Biochemist: The target is an ArsR family transcriptional regulator from Ignicoccus: MGTDKTRTWRSRPLAFMIYNLITAKGSVKLSELQESLSYVPPFKDAGISKTELLKALMYLELNGLVHVRRDRSDYIITLLEKAPSQS

The starting nanobody, numbered sequentially, is: QVQLQESGGGLVQAGGSLRLSCAASAAENIRLNMGWYRQAPGKERAAAAAAGLELISYAADSVKGRFTISRDNAKNTVYLQMNSLKPEDTAVYYCAAADPADFDAIYWGQGTQVTVSS

Structural biologist: Every structure here is computed, as is every judgement of whether binding rises or falls; nothing is measured.

Biochemist: Are the binder replacements M34Y and A96M favourable?

Structural biologist: No, they are predicted to be unfavourable, and the start remains the baseline. Met34 in CDR1 and Ala96 in CDR3 both graze the target's Leu62. The candidate cannot be placed reliably, so contacts offer no explanation.

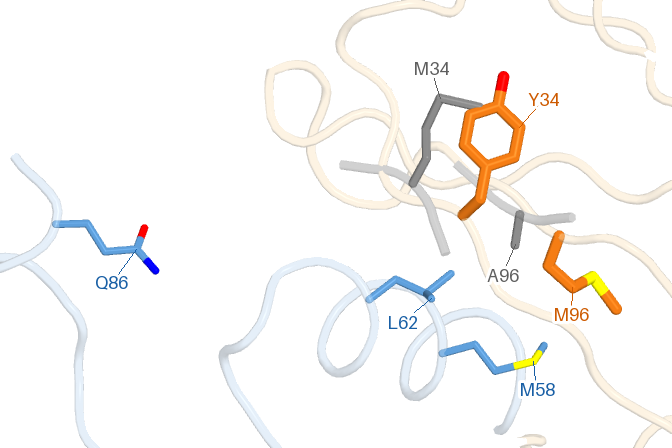
A96M and M34Y near target Met58, Leu62 and Gln86, with old side chains gray, new ones orange and target residues blue. The close-ups each come from a single predicted structure, whose polar contacts are dashed; the text counts only contacts that most of the models share.

Biochemist: How do L55R, F103W and A105S alter recognition?

Structural biologist: Predicted recognition improves greatly, making this the baseline. In CDR3, Trp103 keeps phenylalanine's contacts with target Pro13, Ala15, Phe16 and Tyr59, and adds Tyr19, Leu60 and Leu65. The larger ring plausibly fills this hydrophobic patch better. In CDR2, Arg55 adds a hydrogen bond to the target's Glu61 backbone, while Ser105 stays peripheral. The pose also shifts, so no single replacement gets the credit.

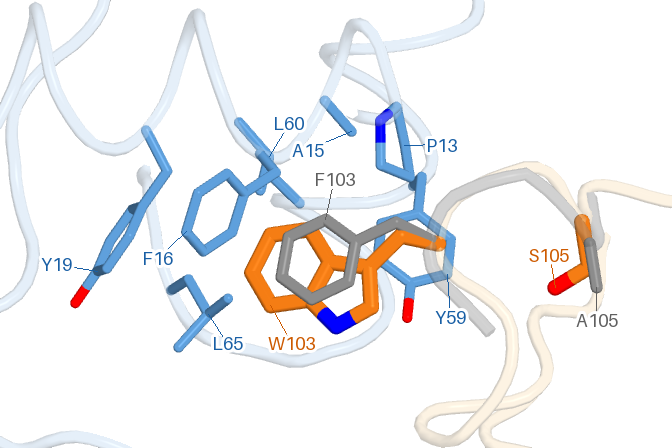
F103W and A105S with target Pro13, Phe16, Tyr19, Tyr59, Leu60 and Leu65.

Biochemist: Which way does binding move with G52T, L53F and Y58R in CDR2?

Structural biologist: Upward in the prediction, and all three carry forward. Tyr58 has no steady contact, whereas the long, polar Arg58 hydrogen-bonds to target His67 and lies against Leu80. Thr52 skims the surface, and position 53 loses target Met58. As the pose shifts, binder Arg55 leaves Glu61, but framework Glu44 gains a salt bridge with target Lys50 and a hydrogen bond to Tyr75.

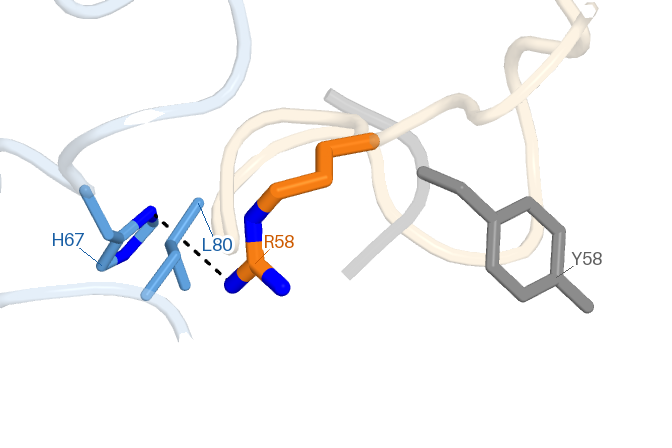
Y58R with target His67 and Leu80, the old binder laid onto the new pose.

Biochemist: Is reverting with R58Y, W103F and S105A favourable?

Structural biologist: No, modelled binding weakens, and the baseline stands. Tyr58 touches target Glu61 instead of His67 and Leu80, and Phe103 retains only Pro13 of the hydrophobic patch. Either loss could contribute.

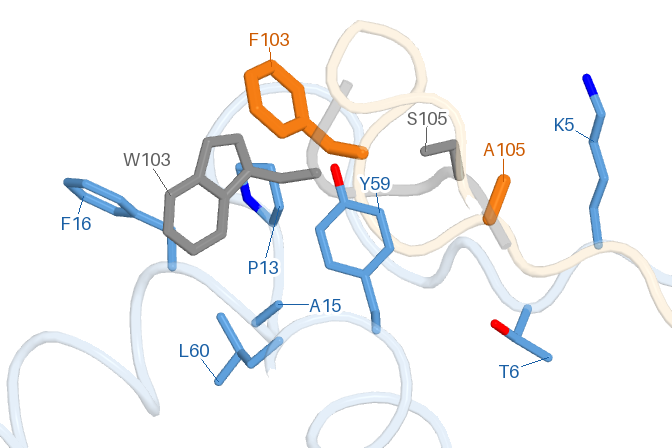
W103F and S105A with target Pro13, Phe16, Tyr59 and Leu60.

Biochemist: What do D102E, W103D and S105T do to recognition?

Structural biologist: It is predicted to worsen. Asp103 forms a salt bridge with target Arg12 but abandons the hydrophobic patch, probably a poor exchange. Glu102 preserves the backbone hydrogen bond to target Tyr59, although binder Asp99 loses its own. Thr105 remains marginal.

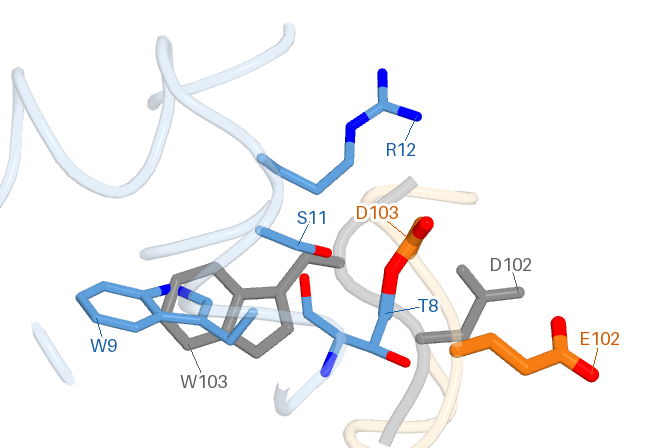
W103D and D102E with target Trp9 and Arg12, the old binder laid onto the new pose.

Biochemist: Where does binding go with G35Q, W103R and S105R?

Structural biologist: Sharply downward in the model, with no dependable pose. Gly35 in CDR1 sits by target Leu62, where glutamine may not fit. Arg103 would also bring charge to the nonpolar surface that tryptophan covers. Both explanations are inferences.

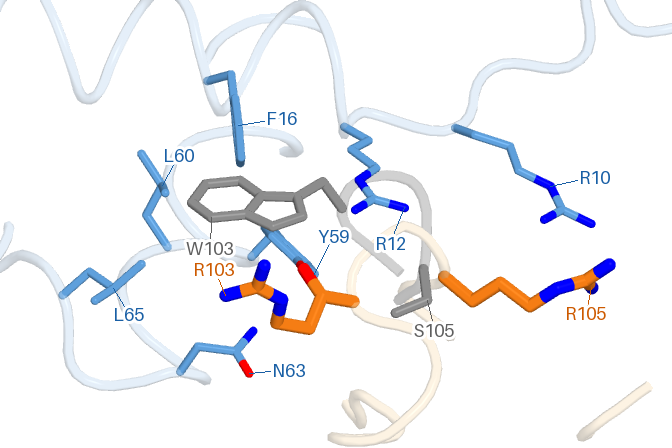
W103R and S105R with target Arg10, Arg12, Phe16 and Tyr59.

Biochemist: Do G35T, R58V and P100T help?

Structural biologist: No, they are predicted to be very unfavourable, leaving the binder's placement uncertain. Valine cannot make Arg58's hydrogen bond to target His67. Threonine adds bulk at 35, and at 100 it removes a proline whose backbone bonds to target Tyr59.

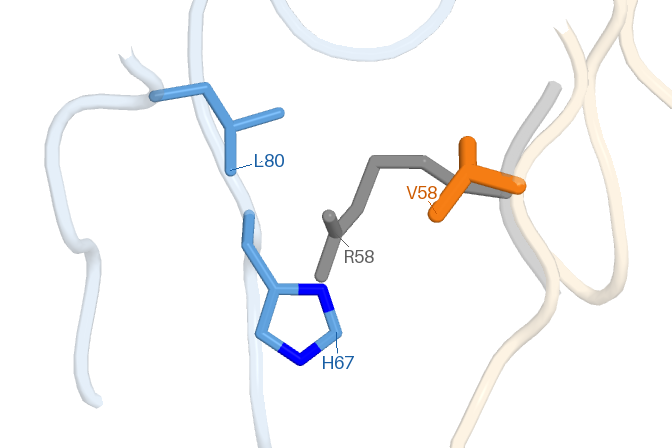
R58V with target His67 and Leu80, the variant laid onto the earlier pose.

Biochemist: How does recognition respond to P100S and S105D?

Structural biologist: Computed recognition worsens greatly. In a shifted pose, binder positions 99 and 100 both lose their backbone bonds to target Tyr59, although Trp103 gains one. Ser100 merely brushes target Asn63, and Asp105 stays peripheral. Proline's rigidity may hold CDR3 in shape, but it isn't changed alone.

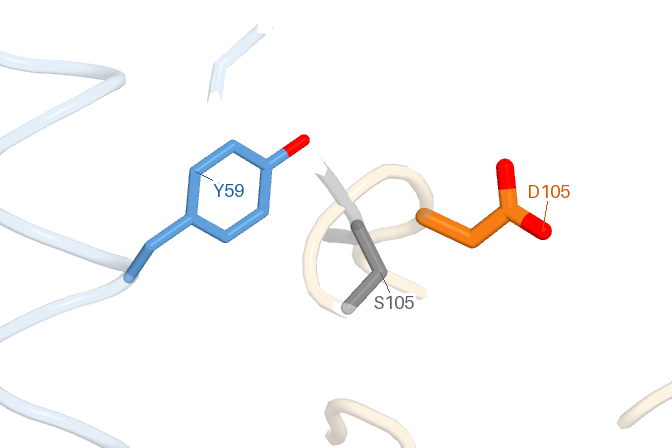
S105D with target Tyr59.

Biochemist: Which direction does binding take with A97V and D104M?

Structural biologist: Downward, by prediction. Val97, like alanine, scarcely meets target Leu62. Position 104 leaves target Pro13, and its methionine bonds through the backbone to Thr8 and rests on Trp9. The shifted binder gains contacts with the target's N-terminal stretch, but these apparently don't repay the lost bonds from Asp99 and Pro100 to target Tyr59.

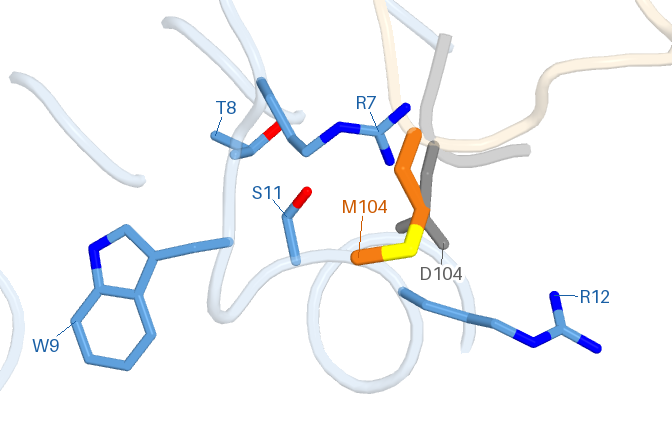
D104M with target Thr8 and Trp9, the old binder laid onto the new pose.

Biochemist: Are N33L and D99F favourable?

Structural biologist: No, expected binding falls steeply, and no trustworthy pose emerges. Asn33 in CDR1 hydrogen-bonds to target Asn63, which leucine's side chain cannot do. Asp99 bonds to target Tyr59 through its backbone, so any harm from phenylalanine might come through crowding or loop shape.

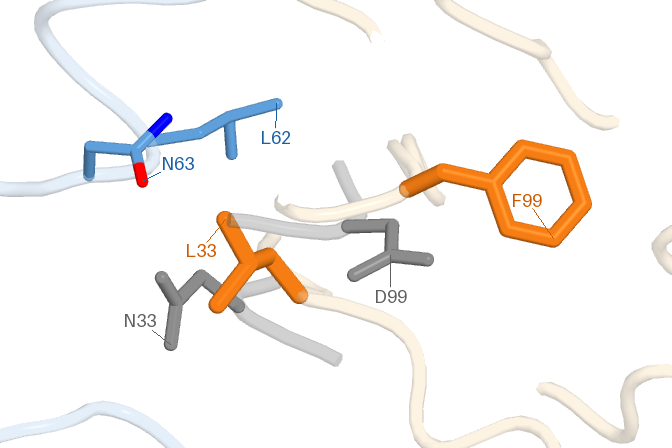
N33L and D99F with target Leu62 and Asn63.

Biochemist: How do G35S and A101P affect recognition?

Structural biologist: It is predicted to become much worse, with the complex left unresolved. Binder Gly35 and Ala101 only graze target Leu62 and Tyr59 respectively, so contacts explain little. Even serine may crowd position 35, or another proline may distort CDR3.

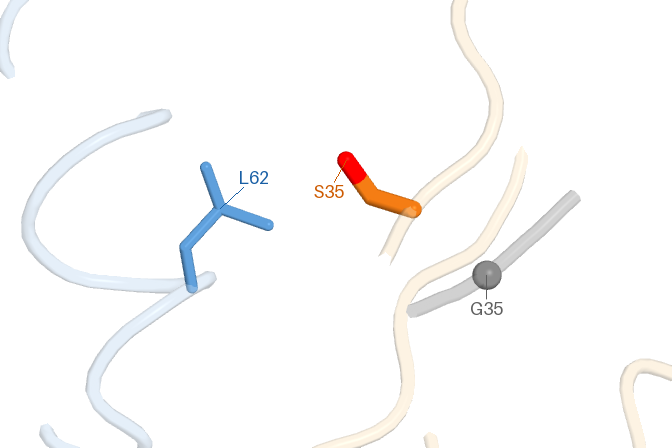
G35S with target Leu62.

Biochemist: Which way do G35M, P100W and W103L move binding?

Structural biologist: Far downward in the model, without a credible pose. Leucine is hydrophobic but offers the target's patch less surface than Trp103. The other replacements add bulk near target Leu62 and Tyr59, and their effects can't be separated.

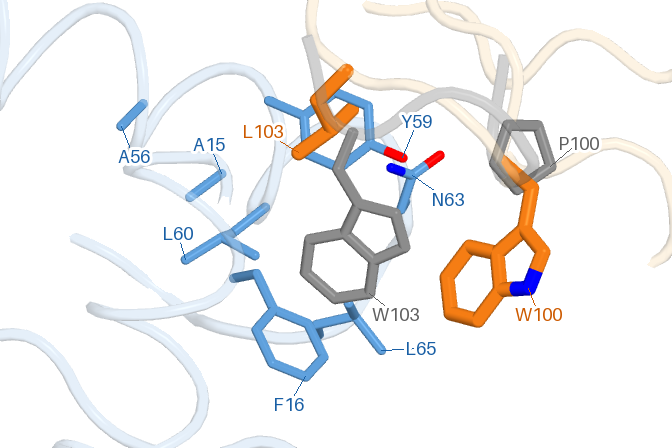
W103L and P100W with target Phe16, Tyr59 and Leu60, the variant laid onto the earlier pose.

Biochemist: Are N33H, E54M and D104S beneficial?

Structural biologist: No, they are predicted to be strongly unfavourable, and the docking is uncertain. Histidine can hydrogen-bond, but may not match Asn33's geometry against target Asn63. Binder Asp104 normally touches target Pro13, while Glu54 has no steady partner to lose.

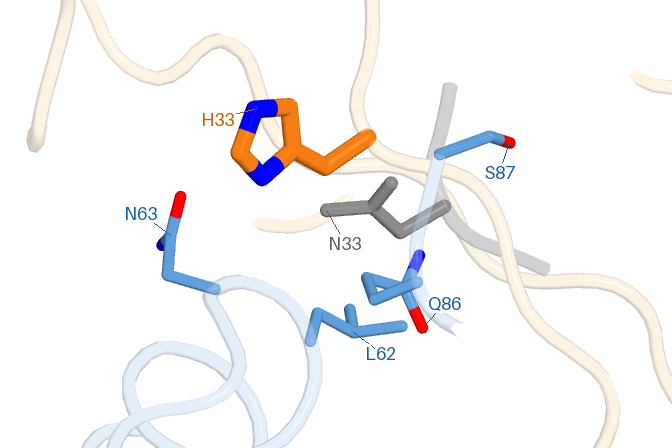
N33H with target Leu62 and Asn63.

Biochemist: How do R58V and W103V change recognition?

Structural biologist: Modelled recognition worsens. Val58 keeps target Leu80 but loses His67. Val103 still meets target Pro13, Phe16 and Tyr59, but not Ala15, Tyr19, Leu60 or Leu65. This suggests that reach matters as well as hydrophobicity.

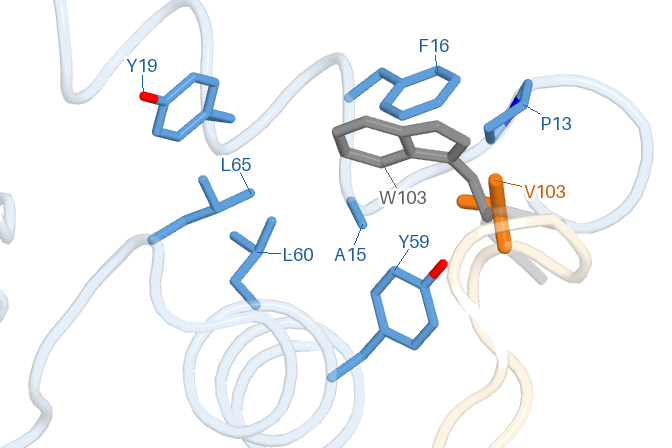
W103V with target Pro13, Phe16, Tyr19, Tyr59, Leu60 and Leu65.

Biochemist: Where does binding head with E54T and W103S?

Structural biologist: Downward, according to the prediction. Binder position 54 lacks steady contact either way, while small, polar Ser103 keeps only target Tyr59. Uncovering the hydrophobic patch is the likelier cause.

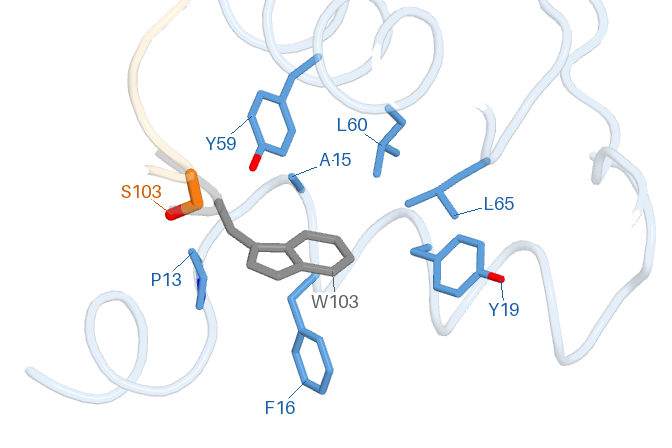
W103S with target Pro13, Phe16, Tyr19, Tyr59, Leu60 and Leu65.

Biochemist: Are A50F and D102Q favourable?

Structural biologist: Yes, predicted binding improves, and both enter the baseline. In CDR2, Ala50 hardly reaches target Glu61 and Leu62, whereas Phe50 settles against both, plausibly filling spare room. Gln102 sheds a negative charge and keeps the backbone bond to target Tyr59. Binder Asp104 also gains hydrogen bonds to the backbone of target Leu14 and Ala15. Either replacement could be responsible.

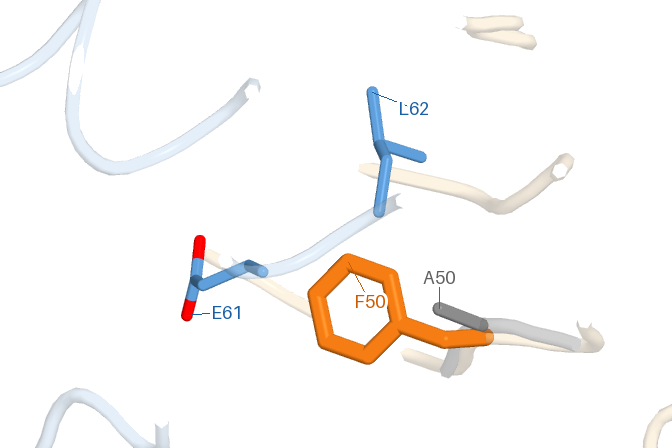
A50F with target Glu61 and Leu62.

Biochemist: Which design is best overall?

Structural biologist: That last candidate, carrying A50F, G52T, L53F, L55R, Y58R, D102Q, F103W and A105S. Its interface is confidently modelled, and it is predicted to bind far better than the start: QVQLQESGGGLVQAGGSLRLSCAASAAENIRLNMGWYRQAPGKERAAAAFATFERISRAADSVKGRFTISRDNAKNTVYLQMNSLKPEDTAVYYCAAADPAQWDSIYWGQGTQVTVSS

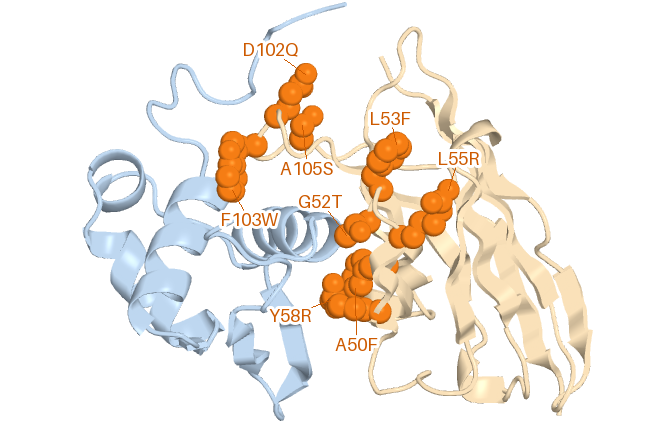
The final complex, with the target pale blue, the binder pale orange and side chains that differ from the start as orange spheres.

Biochemist: What does this target want from a binder?

Structural biologist: The predictions favour nonpolar cover for the target helix bearing Met58, Tyr59 and Leu62, supplied by binder Tyr37, Phe50, Ala98, Ile106 and Trp108. They favour a large aromatic at 103, where tryptophan spans the patch around target Phe16, Tyr19 and Tyr59. CDR3 does best with Pro100 retained and the backbone at 99, 100 and 102 bonded to target Tyr59.

Polar partners complete the interface: binder Asn33 for target Asn63, Glu44 for Lys50 and Tyr75, and Asp104 for the Leu14 and Ala15 backbone. Binder Arg58 touches target Leu80 and, in the final model, bonds to the Glu61 backbone rather than His67.

The predictions discourage smaller or charged residues at 103, a side chain at 35, and replacing Asn33, Arg58 or Pro100. All of these come from combined replacements, so each individual preference remains an inference.